The target is an ABM domain-containing protein from Lentinula.

Target sequence: MRIGNIRFISDDTKESAHITRPQSQEMSLANPPQKTASGRFLIIATIRSKPGKEETLAELLKLIQKRANSDEEPGTFTYRVTRRIDAEGKHLSDFVIIEEYDGAAGLKAHMAAAPFQDVIKIAKEQDLMDGELSGDFLDEI

Starting minibinder sequence: QLSNIFRWFFPDDEEILEFLEEALEEIFEKNGEEEEAEEVFEEIKELVENGELDKAFDLYFDIRDELNQ

Structure prediction before any mutation:
């Protein structure tokens, strides 16, 4: 009998404890790339509104969009504020912002702009967001 | 909380400090007070180095709002 220590896993007393590290907790500390092969810097950012705050958040994000698409931000190529929709086309609480910059320098200039900084301060003061910003950093192929 | 948004775009403390230093210098230059920018930045830098990123951004925004009135 040379079974040694091989134990048939016939005892399923173990529940899979489930320990699943929620992915969102670790993604709250995003680290964008420093450069891209294209030299452009694309972001798909998602911001979820708290229930009942959607229209307030929408108006604030439009202020950022207006400046981002103006001549004052030449390093911002695309800034489009959108909302997720359900199967009937009804707007949901998730805002998705489609952004493209002239490299990391364009993004840095966007974040230094007064409308960006004013809006994030107001969103914090009025508790408009449900959770943290999330998103993806992309490079066009 | 505000710090989390900026941390999302800047991966470490050195990049955050570079951003804040440049932003502060621009604000104080517009007000003709470049030497005061250095004093404020040193206070913000100490907060960041002590792991108090939220306080660093609160101080930055308070100064920005005061000088942009």
């Amino acid at each position: 009998m040379r079974i040694g220590n091989i134990r048939f896993i016939s005892d399923d007393t173990k529940e899979s404890a489930h320990i699943t590290r929620p992915q969102s907790q670790e993604m709250s500390l995003a680290n964008p790339p420093q450069k891209t092969a294209s030299g452009r810097f694309l972001i798909i950012a998602t911001i979820r509104s708290k229930p009942g705050k959607e229209e307030t958040l929408a108006e604030l994000l439009k202020l950022i969009q207006k400046r981002a698409n103006s001549d004052e931000e030449p390093g911002t190529f695309t800034y489009r504020v959108t909302r997720r929709i359900d199967a009937e086309g009804k707007h949901l609480s998730d805002f998705v912002i489609i952004e493209e910059y002239d490299g990391a320098a364009g993004l840095k200039a966007h974040m230094a702009a007064a409308p960006f900084q004013d809006v994030i301060k107001i969103a914090k003061e009025q508790d408009l967001m449900d959770g943290e910003l999330s998103g993806d950093f992309l490079d066009e192929i | 909380q505000l710090s989390n948004i900026f941390r999302w775009f800047f991966p470490d403390d050195e990049e955050i400090l570079e951003f804040l230093e440049e932003a502060l210098e621009e604000i104080f230059e517009k007000n003709g007070e470049e030497e005061e920018a250095e004093e404020v930045f040193e206070e913000i830098k100490e907060l960041v180095e002590n792991g108090e990123l939220d306080k660093a951004f609160d101080l930055y925004f308070d100064i920005r709002d005061e000088l942009n009135q």

Nothing here was measured at the bench: every structure and every outcome is a computed prediction.

The first mutant, P11L/E22K, scored far below the starting design. The binder's Pro11, in the loop after helix 1, had rested against the target's Asn31 and Pro32, while Glu22 on helix 2 had formed a salt bridge with the target's Lys108. The mutant could not be placed on the target with confidence. A lysine facing Lys108 would turn attraction into repulsion, and losing the proline could loosen the loop, so either edit might have been responsible.

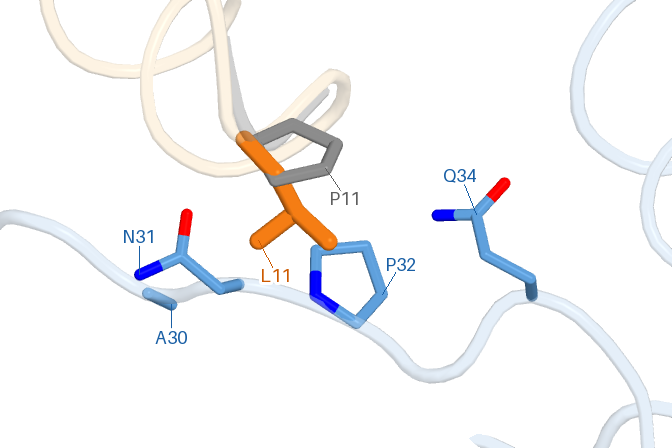
P11L, laid onto the earlier pose, near target Ala30, Asn31, Pro32 and Gln34, with the old side chain gray, the new one orange and the target's residues blue. Only one of the repeated predictions is pictured each time, with dashes for its possible hydrogen bonds; the description keeps to bonds found in a majority of the models.

E18Y/Y60H was also predicted to be severely damaging. Glu18 on the binder's helix 2 had only grazed the target's Lys108, but Tyr60 on helix 4 had both lain against the target's Gln117 and hydrogen-bonded to it. No reliable binding mode emerged. Histidine is shorter than tyrosine and may not have reached Gln117, though the loss of an acid near Lys108 could also have counted.

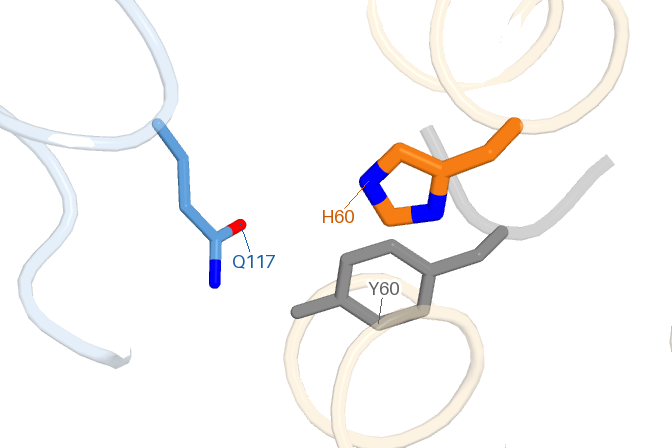
Y60H beside the target's Gln117.

L2D/F61H scored below the starting design, and its placement was again uncertain. Leu2 on the binder's helix 1 had touched the target's Ile120 and Lys124, and Phe61 on helix 4 had touched Gln117 and Ile120. Both edits put polar groups where greasy side chains had covered Ile120, which probably outweighed any attraction between the new aspartate and Lys124.

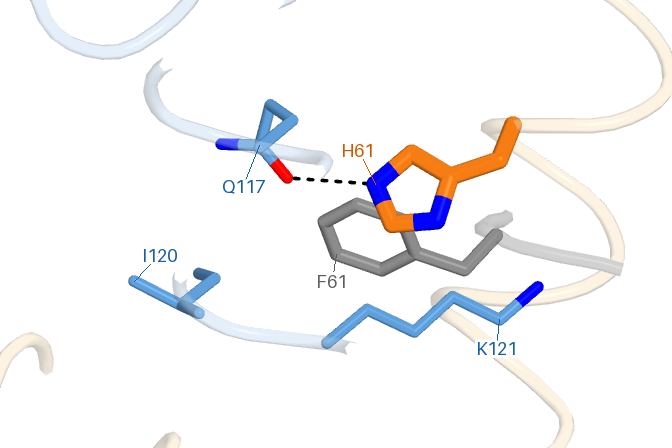
F61H with the target's Gln117, Ile120 and Lys121.

For F6L/R64Q, the prediction was one of heavy damage. The binder's Phe6 had sat on a hydrophobic patch of the target formed by Met111, Phe116 and Ile120. Its Arg64, on helix 4, had leaned on and hydrogen-bonded to the target's Gln117 while pairing with Asp118. Leucine offers less surface than phenylalanine, and glutamine cannot make a salt bridge, but with no trustworthy pose the two effects could not be separated.

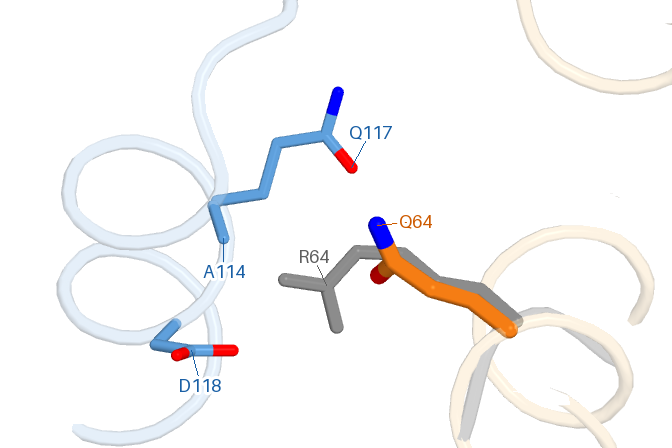
R64Q, laid onto the earlier pose, near the target's Ala114, Gln117 and Asp118.

N4A/R64W likewise fell far below the starting design and gave no dependable complex. Asn4 on the binder's helix 1 had rested on the target's Glu132, and alanine trimmed away its amide. Tryptophan at position 64 supplied bulk but no charge to meet the target's Asp118. The loss of Arg64 was common to this mutant and the previous one, which cast suspicion on it without isolating it.

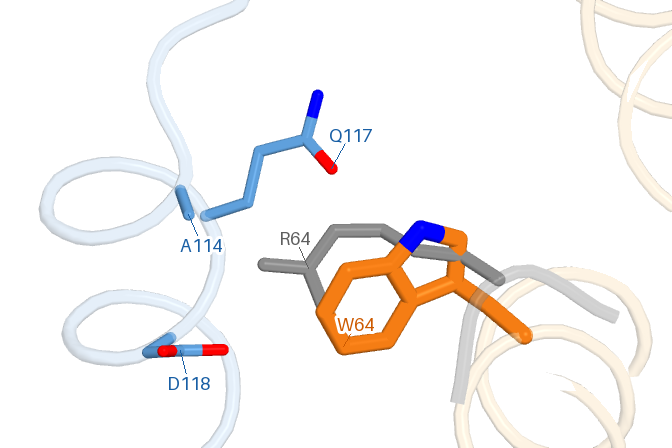
R64W near the target's Ala114, Gln117 and Asp118.

Q1S/L2Y/E21R was predicted to be advantageous and became the best design so far. The binder's Tyr2 covered the target's Ile120 and Lys124, as leucine had, perhaps benefiting from a broad ring against the aliphatic stem of the lysine. Ser1, like the glutamine before it, only brushed Lys124, and position 21 made no lasting contact with either side chain. The binder shifted, bringing its Ile5 onto the target's Met129 and giving up the contacts of Trp8 with Ala30, Phe9 with Ile43 and Glu15 with Gln34. Tyr2 was the likeliest contributor, but all three edits were carried forward together.

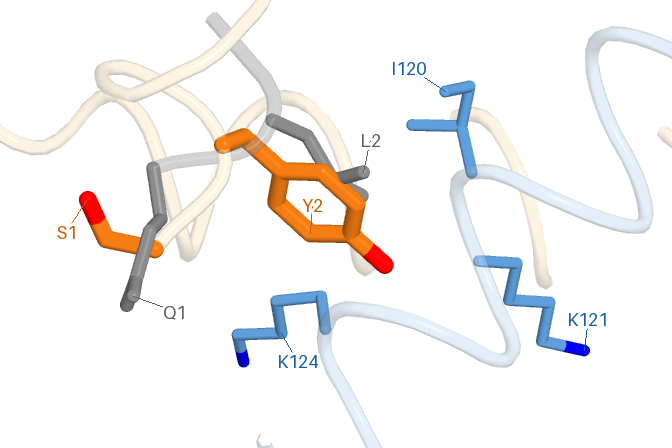
L2Y and Q1S by the target's Ile120, Lys121 and Lys124.

Y2F/N4A/F6L was predicted to be tolerated, scoring about level with the best design so far, and was not kept. The binder's Phe2 retained the contacts with the target's Ile120 and Lys124, suggesting that these did not need a hydroxyl. Asn4 had been hydrogen-bonded to the target's backbone at Gly131 and, through its own backbone, at Leu133. Ala4 lost these bonds, and Leu6 left the patch that Phe6 had covered. Helix 1 settled differently, with Ile5 on the target's Leu133 and both Trp8 and Phe9 on its Leu29, which may have compensated.

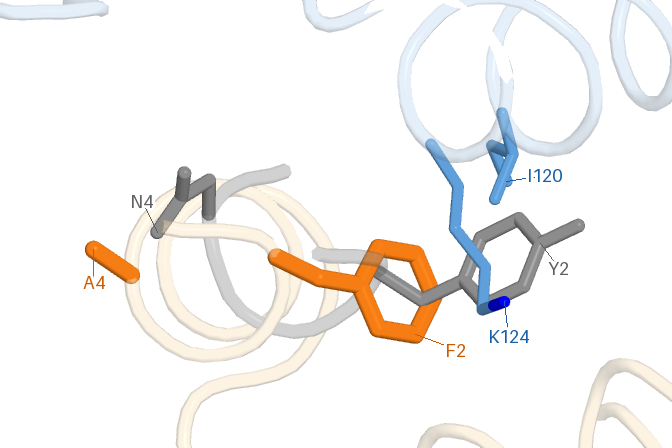
Y2F and N4A, with the old binder laid onto the new pose, and the target's Ile120 and Lys124.

F19W/A56G scored above the best design so far, and both edits were retained. On the binder's helix 2, Phe19 had touched the target's Met111, whereas the larger Trp19 lay against Gln117, where an indole can offer a flat face to the amide. Position 56 on helix 4 stayed clear of the target before and after. Elsewhere, the binder's Trp8 gained a hydrogen bond to the backbone of the target's Gly135, although Arg64 came close to the like charge of the target's Lys121. The contacts pointed to Trp19, but an indirect effect of the glycine could not be excluded.

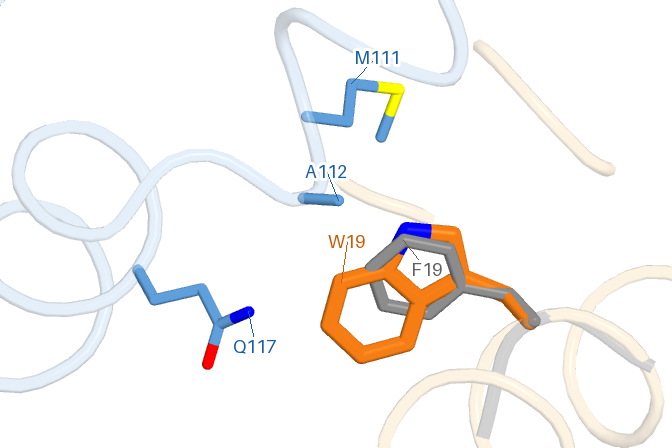
F19W, with the old binder laid onto the new pose, among the target's Met111, Ala112 and Gln117.

The single edit W8V was predicted to be advantageous and gave the next best design so far. Trp8 on the binder's helix 1 had spread over the target's strand residues, touching Ile43 and the stretch from Leu133 to Phe137. Val8 reached only Leu133. As the binder moved, its Phe9 picked up the target's Ile43 and Leu133 and its Phe10 picked up Lys108, while Asn4 lost its bonds to the target's backbone and Ile5 left Met129. The lost contacts make the gain hard to explain, but the bulky indole may have kept its neighbours from seating well.

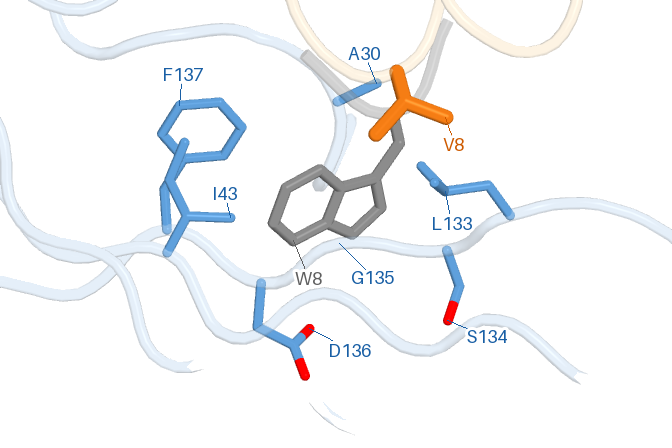
W8V against the target's Ala30, Ile43 and Leu133 through Phe137.

F9L/E42Q dropped far below the best design so far. The binder's Phe9 had been lodged among the target's Ile43, Leu107, Met111 and Leu133, whereas Glu42 on helix 3 had made no persistent contact. The mutant's position on the target was unresolved. With only a valine at position 8, shrinking the adjacent side chain plausibly left helix 1 with too little hydrophobic bulk.

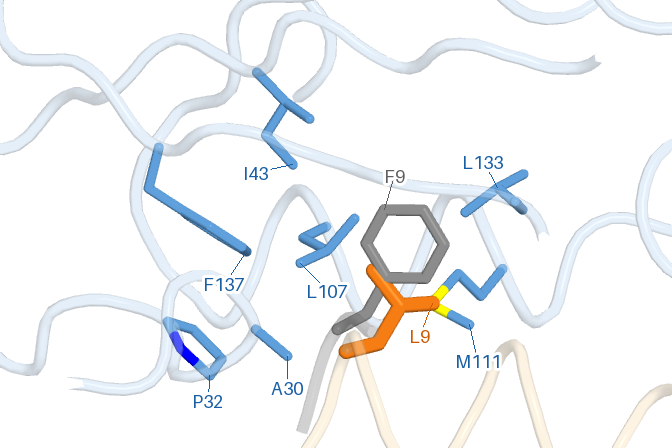
F9L, laid onto the earlier pose, with target residues including Ile43, Leu107, Met111 and Leu133.

With V8F/A23N the score rose above that of the best design so far, and this mutant took its place. The binder's Phe8 extended from the target's Leu133 to Ile43, Ser134, Gly135 and Phe137, recovering most of the tryptophan's footprint with a smaller ring. On helix 2, Asn23 hydrogen-bonded to the target's Gln117, which alanine's methyl group could not do. The pose moved again: Asn4 regained its backbone bond to Leu133, Ile5 returned to Met129 and Glu22 paired with Lys108, while Phe9 and Phe10 surrendered the contacts they had gained alongside valine. Both edits added interactions, so neither could take sole credit.

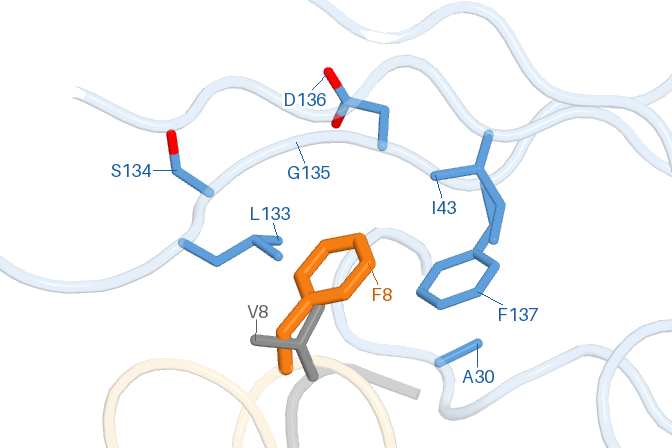
V8F against the target's Ala30, Ile43 and Leu133 through Phe137.

F9L on its own was predicted to be damaging. The binder's Phe9 had spanned the target's Leu107 and Met111, but Leu9 reached only Met111, and the neighbouring Phe6 lost its hold on that methionine. Hydrophobic character alone was evidently insufficient here, and the site seemed to need the reach of the ring.

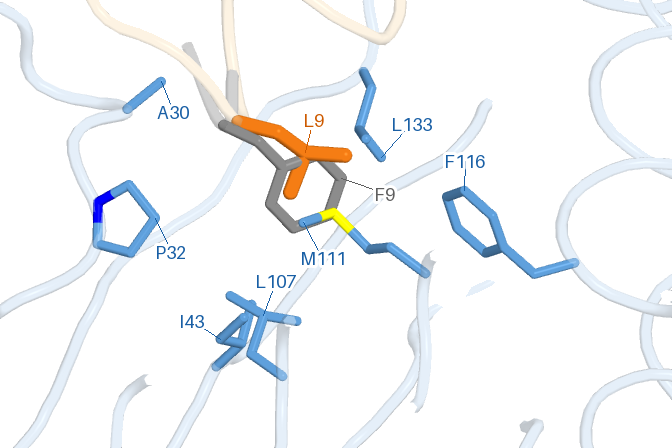
F9L with surrounding target residues, including Leu107, Met111 and Phe116.

F6G/F9N/N23H came out far below the best design so far and could not be docked convincingly. The edits removed the binder's Phe6 from the target's Met111 and Ile120, put a polar amide where Phe9 had met Leu107 and Met111, and replaced the asparagine bonded to Gln117. Stripping both rings from the hydrophobic face of helix 1 was the probable cause, and glycine may also have weakened the helix itself.

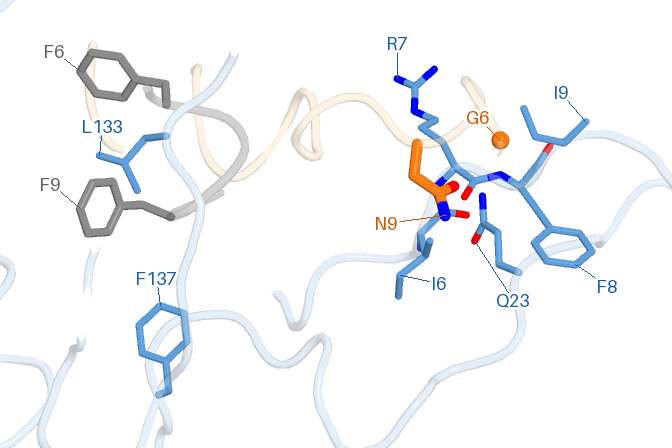
F9N and F6G, laid onto the earlier pose, with the target's Ile6, Arg7, Phe8, Ile9, Gln23, Leu133 and Phe137.

Y2M scored below the best design so far. The binder's Met2 still touched the target's Lys124, as Tyr2 had, but the pose changed. Phe9 gained the target's Ile43 and Phe116 and Asn4 bonded to Glu132, at the expense of Asn4's backbone bond to Leu133 and Ile5's contact with Met129. A rigid ring may have held the start of helix 1 in place better than a flexible chain did.

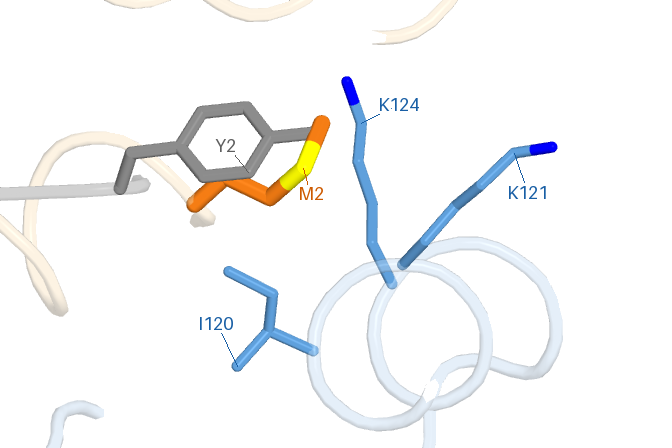
Y2M, with the old binder laid onto the new pose, by the target's Ile120, Lys121 and Lys124.

The prediction for N4A/L59R was also damaging. The binder's Asn4 had nestled against the target's Gly131 and Glu132 and hydrogen-bonded to the backbone at Gly131 and Leu133; Ala4 merely touched Glu132. Position 59 on helix 4 had no regular contact with the target as leucine or arginine, and Arg64 gained packing against the target's Gln117. The lost bonds offered a reasonable explanation, but N4A had been tolerated in an earlier combination, so Arg59 may have shared the blame by disturbing the binder's fold.

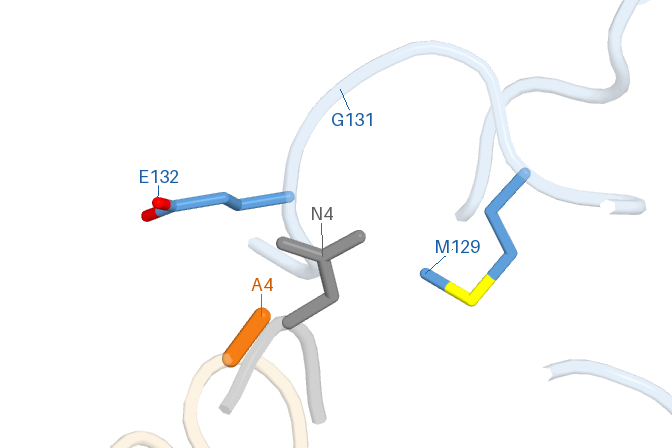
N4A beside the target's Met129, Gly131 and Glu132.

Y2M/R64A was predicted to be strongly damaging. The binder's Met2 touched the target's Ile120 as well as Lys124, but Ala64 lost both the hydrogen bond to Gln117 and the salt bridge with Asp118. In the altered pose, Asn4's backbone bond to Leu133 broke, and new contacts, including one between the binder's Glu18 and the target's Lys108, did not make up the difference. Because Y2M alone had cost less in the same design, the extra damage pointed to the loss of Arg64.

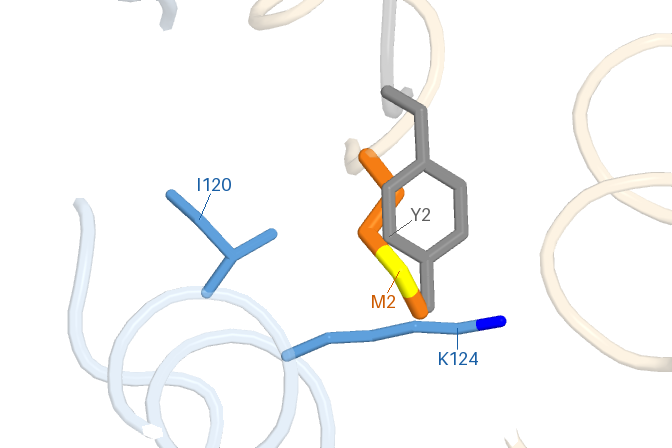
Y2M, with the old binder laid onto the new pose, by the target's Ile120 and Lys124.

F9L/I16M scored far below the best design so far. The binder's Leu9 touched the target's Met111 and Phe116 but missed Leu107, and as the pose shifted, Phe6 left Met111 and Pro11 left Asn31. Neither isoleucine nor methionine at position 16, on helix 2, engaged the target consistently. The drop exceeded that for F9L alone, so Met16 apparently added harm, in a way its contacts did not explain.

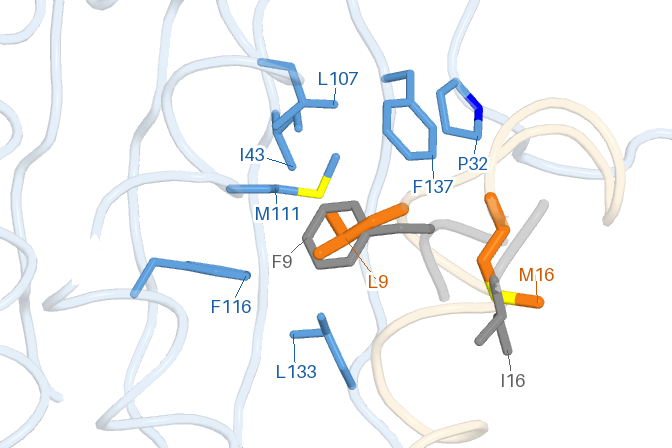
F9L and I16M with target residues including Leu107, Met111 and Phe116.

The best design overall was therefore the V8F/A23N mutant, which differed from the start by Q1S/L2Y/W8F/F19W/E21R/A23N/A56G. It scored far above the starting design, and its interface was predicted with confidence.

Final sequence: SYSNIFRFFFPDDEEILEWLRENLEEIFEKNGEEEEAEEVFEEIKELVENGELDKGFDLYFDIRDELNQ

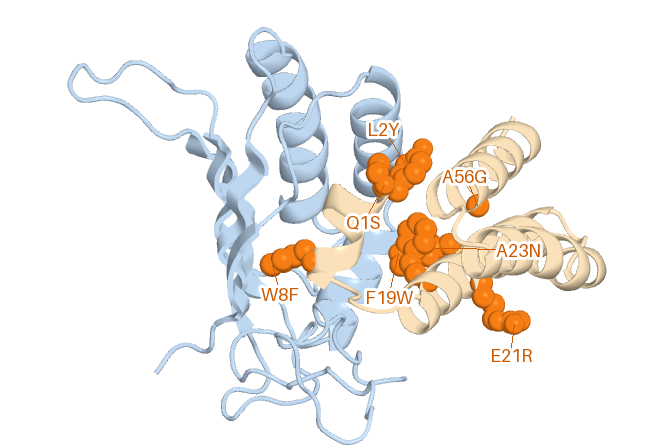
The whole final complex, with the target pale blue, the binder pale orange and the side chains that differ from the start shown as orange spheres.

Taken together, the predictions favored a binder whose helix 1 laid hydrophobic side chains across the target: Ile5 and Phe6 on Ile120, Phe6, Phe9 and the adjoining Phe10 on Met111, and Phe9 on Leu107. Position 9 had the clearest preference, for phenylalanine over leucine. Position 2 did best with an aromatic ring against the target's Lys124. At position 8, over the target's strands, valine outscored tryptophan, and phenylalanine did better still when accompanied by Asn23. Asn4 supplied hydrogen bonds to the target's backbone, though one rearranged pose managed without them and without the ring at position 6.

On helices 2 and 4, the favored design surrounded the target's Gln117 with the rings of Trp19, Tyr60 and Phe61 and with hydrogen bonds from Asn23, Tyr60 and Arg64. It also matched the target's charges, with Arg64 facing Asp118, and Glu22, Asp58 and Asp65 facing Lys108, Lys124 and Lys121, respectively. The predictions argued most directly against shrinking Phe9, putting methionine at position 2 and removing Arg64. Less certainly, since those edits came in combinations, they argued against polar side chains on the hydrophobic patch and a positive charge opposite the target's Lys108.